# Fitting a helical minibinder to an ArsR family regulator

This site on a bacterial ArsR family transcriptional regulator poses a problem of mixed chemistry. Hydrophobic side chains from loops and helices lie among charged residues and backbone polar groups, so a partner must cover the greasy surface without stranding the polar atoms beside it. The binder has 68 residues and presents two helices joined by a loop.

Target sequence: MLEVLFGSKNAERVLQYLLSKESGYIREIAQFYEVSPSVIKKQLDKFELANIIVGKNLANIRMYELNKRYAFYEELVALLKKARSTYSDEERMKLIRKKRTRPRANNKPLIMRNKNEK

Starting binder: GEAERRRRLRRLLKADKATAQILTEAMRSFAANAENYSRGDYRELMALLQHMYRRVMGHIGRLERALQ

Computed backbone of the complex, before any changes:
């Protein structure tokens, strides 16, 4: 439903991920939806420009979250929840499940690219 | 200080203009796909988008006046 409103399925996916998982970085979101990181980055850049999301550099990863101070934060959340209510129970459960129980969500910041030394 | 305040207001203005562009594109795309929705759903969602658009344009106007 909302993909038409945001111009692509990946636009809605990014926002749904951040609503449900609270935060995320490019590769994590891309892996969750099984899409390339570049299409996720394109959407994150668009939303960050509009201040819909905020990013914070943590070590060598940029972590994103919905901007709760965004002027239309409550309207955005309402739209996202309405769209999520049309998902299958299975898809909705994947979104609302916490990341803590998944080893990949536990992060392996250094094994992937340890850009530094080690 | 005044320079810091104006720089902050300009950042907010740039973000609001980006929001307005996103809403304009959303309304255009939603209207182009109107037949895929019930008339009730279309009216409700379009009214919400138009409400958000009016609010962001009002905020843009206030920011522009503050930067005069």
């Amino acid at each position: 439903m909302l993909e038409v409103l945001f111009g692509s399925k990946n636009a809605e996916r990014v926002l749904q991920y951040l609503l449900s998982k609270e935060s995320g970085y490019i590769r994590e979101i891309a892996q969750f939806y099984e899409v390339s990181p570049s299409v996720i980055k394109k959407q994150l850049d668009k939303f960050e420009l509009a201040n819909i999301i905020v990013g914070k550099n943590l070590a060598n990863i940029r972590m994103y979250e919905l901007n709760k101070r965004y002027a239309f934060y409550e309207e955005l959340v309402a739209l996202l929840k309405k769209a999520r209510s049309t998902y299958s129970d299975e898809e909705r459960m994947k979104l609302i499940r916490k990341k803590r129980t998944r080893p990949r969500a536990n992060n392996k910041p250094l094994i992937m690219r340890n850009k530094n030394e080690k | 200080g005044e320079a810091e305040r104006r720089r902050r207001l300009r950042r907010l203005l740039k973000a609001d203009k980006a929001t307005a562009q996103i809403l304009t594109e959303a309304m255009r795309s939603f209207a182009a796909n109107a037949e895929n929705y019930s008339r009730g759903d279309y009216r409700e969602l379009m009214a919400l988008l138009q409400h958000m658009y009016r609010r962001v344009m009002g905020h843009i106007g206030r920011l522009e006046r503050a930067l005069q």

All structures and binding outcomes here are computed, and none is measured. Each mutant is made from, and compared with, the template, meaning the best design so far. Replacements are always in the binder.

## The binder's loop and its flanking helices

Bearing Y37F and L48D, the binder is predicted to bind less strongly. Its loop residue Tyr37 hydrogen-bonds to the backbone of target Met1, whereas phenylalanine lacks the hydroxyl and only grazes that residue. On helix 2, Leu48 lies against target Glu75 and Leu79, contacts that the short, charged aspartate gives up. The starting design remains the template.

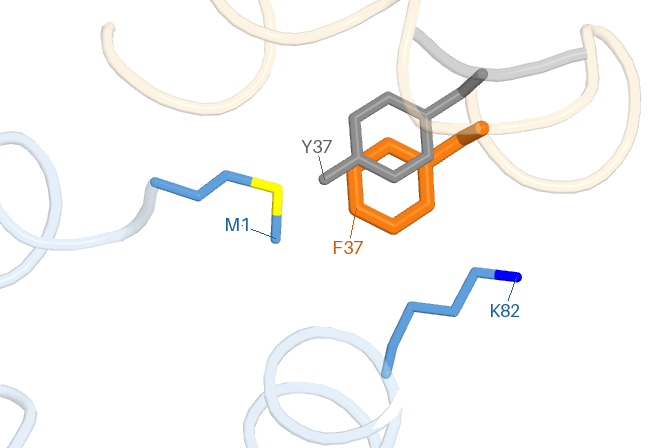
Y37F near target Met1 and Lys82, with the old binder laid onto the new pose, the old side chain gray, the new one orange and target residues blue. Here and below, any dashes link polar atoms that lie close in one sampled model; only those that persist from model to model count as bonds in the text.

Carrying F30L and Y37F, the mutant is probably a far stronger binder, and it becomes the template. Phe37 now lies against target Met1, Leu2 and Val4, while Leu30 on helix 1 keeps the contact with target Leu5. Binder Leu45 trades target Lys82 for Leu5. The smaller residue at 30 may let this hydrophobic cluster settle together, although neither replacement is tested alone.

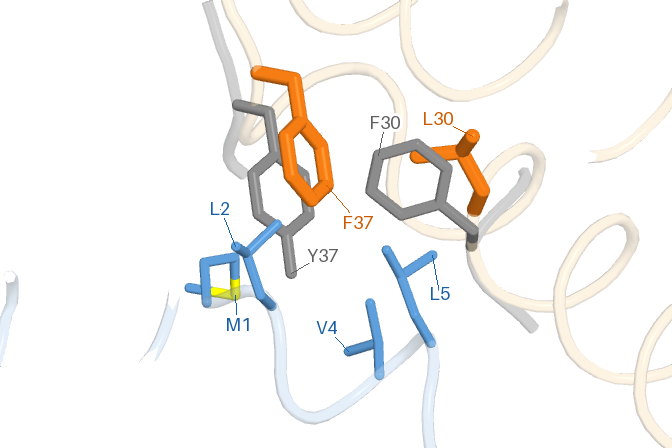
Y37F and F30L beside target Met1, Leu2, Val4 and Leu5.

A15L with V56L is a probable severe impairment. In the template, Ala15 on helix 1 meets target Ala50 and Asn51, and Val56 on helix 2 meets target Phe72. The mutant yields no reliable pose, so crowding by the larger leucines is only a conjecture.

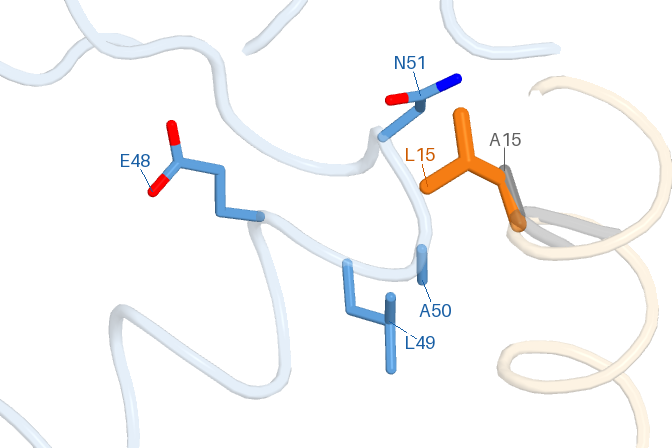
A15L laid onto the earlier design's pose, near target Glu48, Leu49, Ala50 and Asn51.

When the binder is modified through F37A and D41N, its predicted affinity falls sharply. Alanine loses the ring's contacts with target Met1, Leu2 and Val4, and the pose shifts. On helix 2, Asn41 touches target Lys82 and Thr86 but cannot keep the aspartate's salt bridge to that lysine. A hydrophobic anchor and an ion pair thus disappear together.

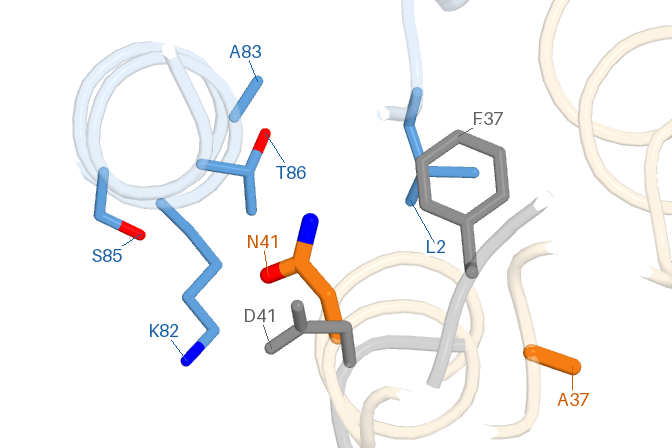
D41N and F37A near target Leu2, Lys82 and Thr86, with the old binder laid onto the new pose.

## Along the two helical faces

Checked in silico, I22V with S29R looks like a large downgrade. On the template's helix 1, Ile22 rests on target Phe47 and Ser29 hydrogen-bonds to the backbone of target Val4. Valine may reach too short a distance and arginine may lack room, but the mutant cannot be placed confidently enough to tell.

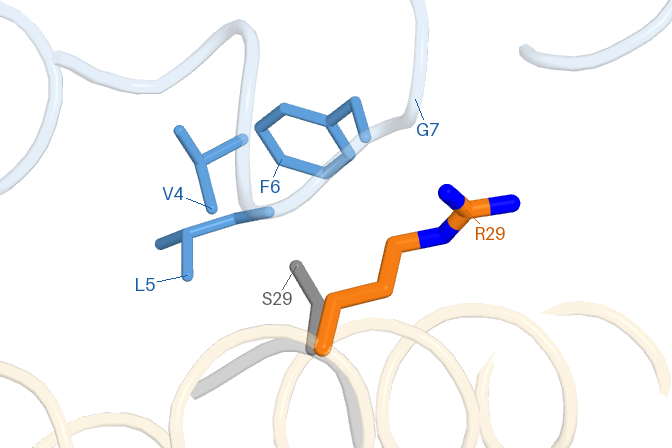
S29R beside target Val4, Leu5, Phe6 and Gly7.

With A18V and R39P, the binder is expected to bind far less strongly. Position 18 touches target Leu49 and Ala50 as either residue, and position 39 has no lasting contact before or after. Elsewhere, binder Phe37 loses target Leu2, and binder Leu45 loses target Leu5. Added bulk on helix 1 or proline early in helix 2 could be disturbing the fit indirectly.

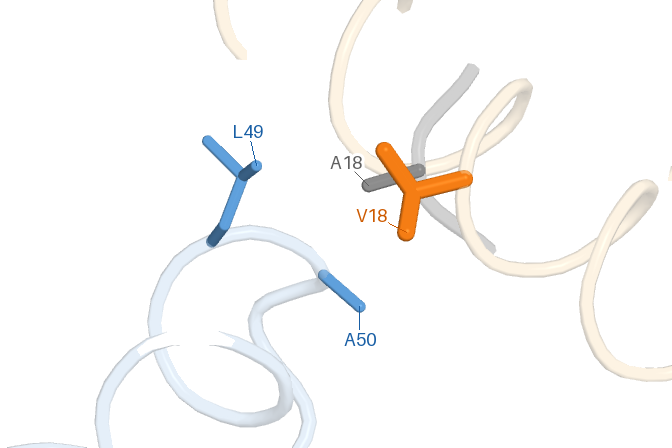
A18V beside target Leu49 and Ala50.

The mutant carrying F37V and R55K is probably a weaker binder than the template. Val37 retains only target Met1 from the ring's partners. On helix 2, Lys55 still touches target Phe72 but, despite its charge, loses the arginine's salt bridge to target Glu75. The pose shifts, suggesting that reach matters as well as chemical class.

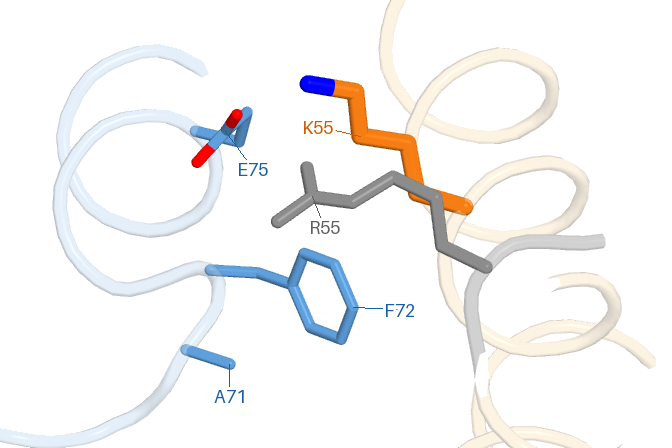
R55K near target Ala71, Phe72 and Glu75.

For I22E with L23V, the prediction is a severe impairment. Glutamate at 22 abandons target Phe47, plausibly because burying a carboxylate there is costly, and Val23 loses a faint contact with target Phe72. Further along helix 1, binder Lys14 and Ala18 both leave target Leu49.

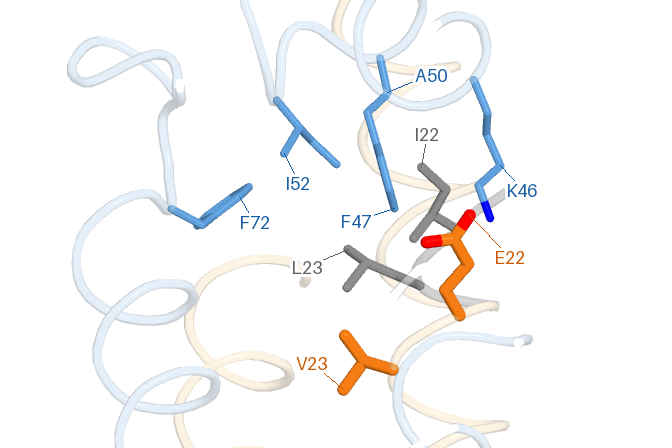
I22E and L23V near target Lys46, Phe47, Ile52 and Phe72.

Modification through N33L and D41K makes the computed affinity drop steeply. Leu33 on helix 1 fits against target Val4, which asparagine only brushes. At 41, however, charge reversal removes the salt bridge to target Lys82. That loss, perhaps with repulsion between the lysines, may outweigh the added packing.

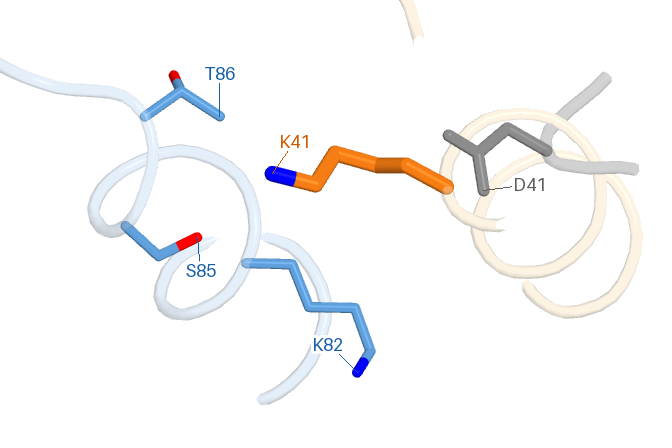
D41K near target Lys82, Ser85 and Thr86.

## Around the target's Tyr70 and Phe72

In the model, T19M with M52Y looks like an upgrade, and this mutant becomes the template. On helix 1, Met19 gives up threonine's hydrogen bonds to target Tyr70 and the Ala50 backbone, lying instead against target Ala50 and Ile52. On helix 2, Tyr52 keeps methionine's contacts with target Phe72 and Glu75, adds Tyr70 and Leu76, and hydrogen-bonds to Tyr70. A ring tipped with a hydroxyl seems well suited to this aromatic, partly polar patch.

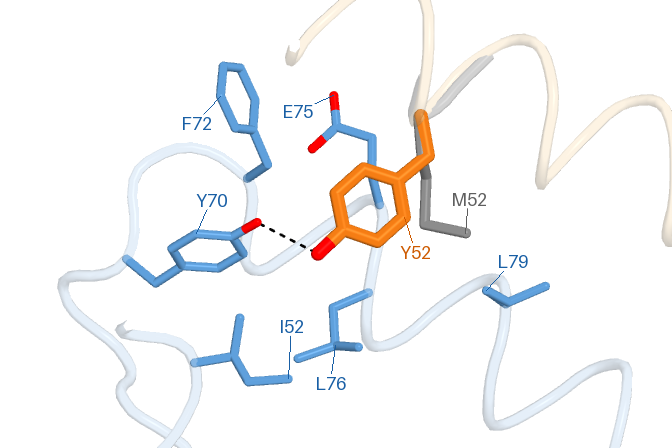
M52Y among target Tyr70, Phe72, Glu75 and Leu76, with the old binder laid onto the new pose.

Bearing S29Y and H59F, the binder is predicted to hold the target less strongly. Phe59 on helix 2 touches target Phe72, as histidine does. Tyr29 leans on target Val4 but forfeits serine's backbone hydrogen bond. Binder Ala18 and Met19 also lose target Ala50, so added bulk may be displacing helix 1.

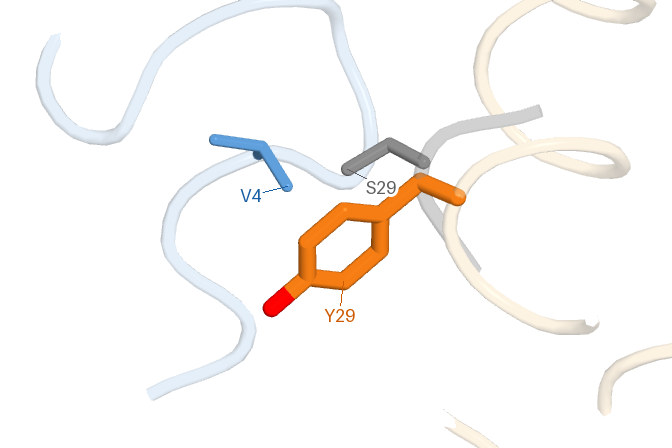
S29Y beside target Val4.

Carrying M19S and T24I, the binder is probably about as strong as the template, which is retained. Ser19 exchanges methionine's packing for hydrogen bonds to target Tyr70 and the Ala50 backbone, apparently an even trade. Binder position 24 makes no lasting contact as either residue.

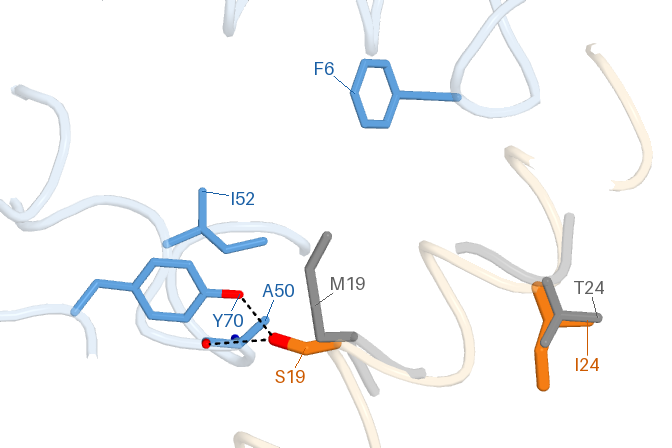
M19S and T24I with target Phe6, Ala50, Ile52 and Tyr70.

## The helices bearing target Lys82 and Ala50

D16A with D41E amounts to a probable large impairment. Ala16 on helix 1 loses only a glancing contact with target Phe72. Glu41 still touches target Thr86 but loses both packing and the salt bridge with target Lys82. The charge is conserved, so the extra methylene may put it in an unsuitable place.

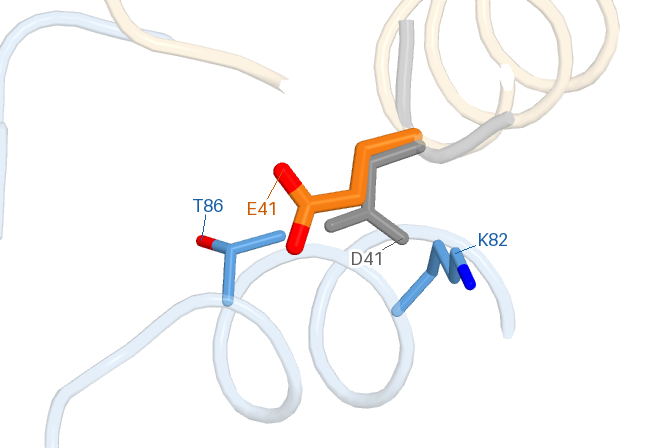
D41E beside target Lys82 and Thr86.

Once E25D and L48F are introduced, predicted affinity falls a long way, and no dependable pose emerges. In the template, Glu25 on helix 1 has no steady partner, while Leu48 nestles against target Ala78, Leu79 and Lys82. A rigid ring may not fit there, and aspartate may also weaken helix 1.

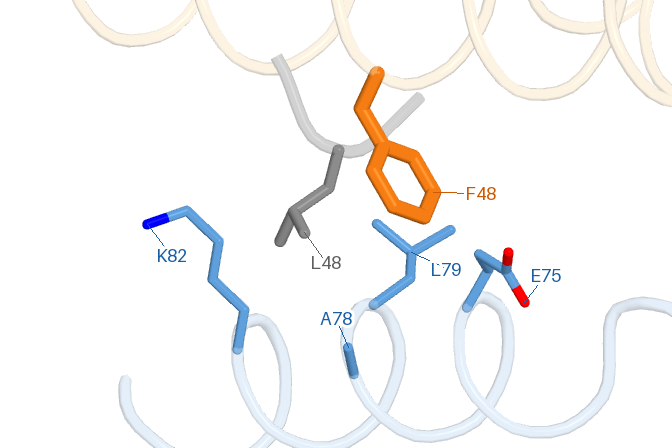
L48F near target Glu75, Ala78, Leu79 and Lys82.

Examined computationally, A15L with N36F looks like a downgrade. Both lie on helix 1, where position 15 still touches target Ala50 and position 36 still touches target Leu2. The larger side chains gain no new partners, and binder Met19 loses target Ala50. Both mutants containing Leu15 fare poorly, which hints at limited room without isolating the cause.

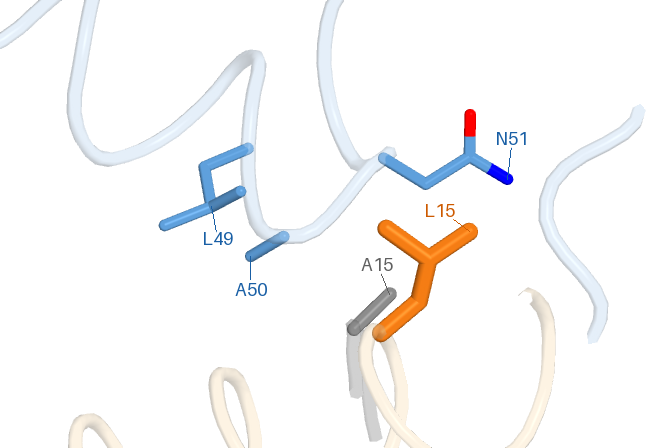
A15L beside target Leu49, Ala50 and Asn51.

With M19A and H51K, the binder is predicted to bind with roughly unchanged strength, and the template stays. Ala19 only skims target Ala50 and Tyr70, and Lys51 on helix 2 loses a marginal contact with target Glu75. Since methionine appears dispensable at 19, Tyr52 is the likelier source of the earlier joint gain.

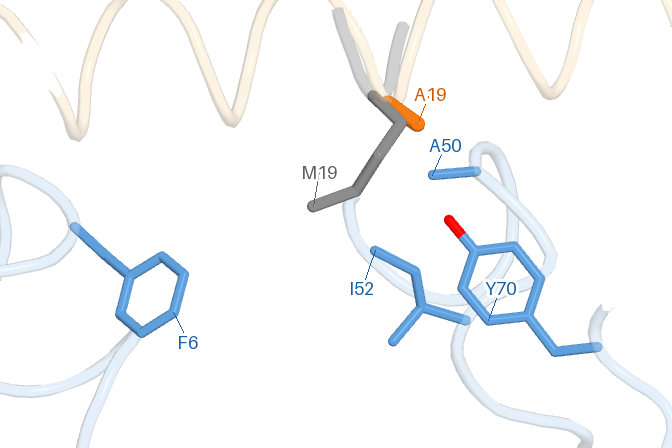
M19A near target Phe6, Ala50, Ile52 and Tyr70.

The mutant carrying N33E and D41N is probably no different in strength from the template, and is not adopted. Glu33 keeps the contact with target Val4. Asn41 stays against target Lys82 and Thr86, with a hydrogen bond to the lysine in place of the salt bridge. This suggests that geometry matters more than negative charge here, and that the earlier F37A and D41N loss owes more to the missing ring, although the templates differ.

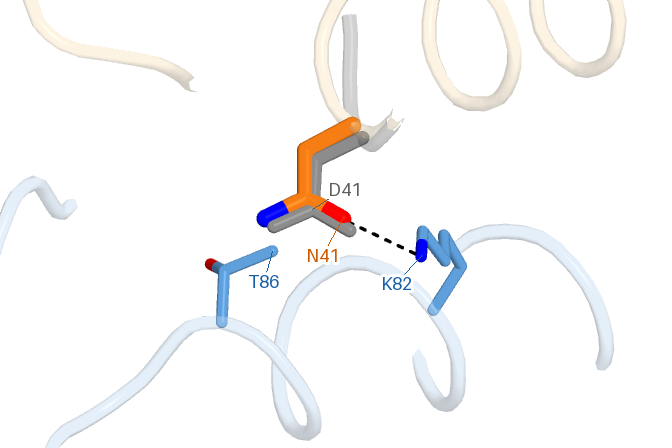
D41N beside target Lys82 and Thr86.

## The interface as a whole

The best design carries T19M, F30L, Y37F and M52Y. It is predicted to bind far better than the starting binder, with a confidently modelled interface.

Final binder: GEAERRRRLRRLLKADKAMAQILTEAMRSLAANAENFSRGDYRELMALLQHYYRRVMGHIGRLERALQ

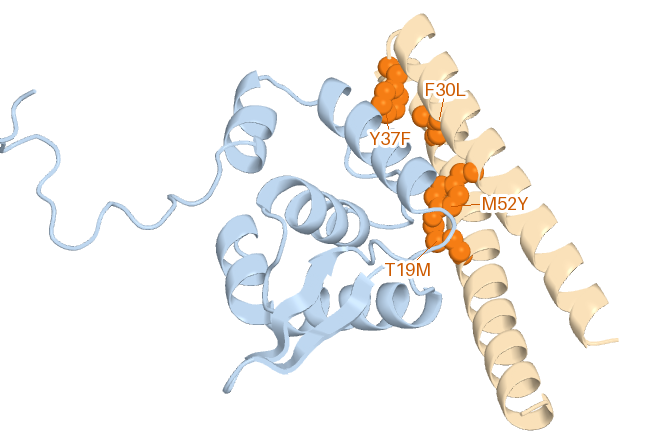
The final complex, with the target pale blue, the binder pale orange and side chains that differ from the start as orange spheres.

The predictions favor a binder with phenylalanine at 37, paired with leucine at 30, near the target's N-terminal loop, and tyrosine at 52 against target Tyr70 and Phe72. They favor keeping aliphatic side chains of the present size, with Ile22 on target Phe47 and Leu48 on target Leu79. The preferred polar groups are Ser29 for the target's Val4 backbone, Arg55 for target Glu75, and a short aspartate or asparagine at 41 for target Lys82. Binder position 19 accepts methionine, serine or alanine.

Because the replacements come in pairs, individual warnings remain inferences. In the binder, the predictions disfavor shrinking 37, adding bulk at 15 or 29, placing a carboxylate at 22 or 48, putting a ring at 48, and lengthening or reversing the charge of the side chain at 41.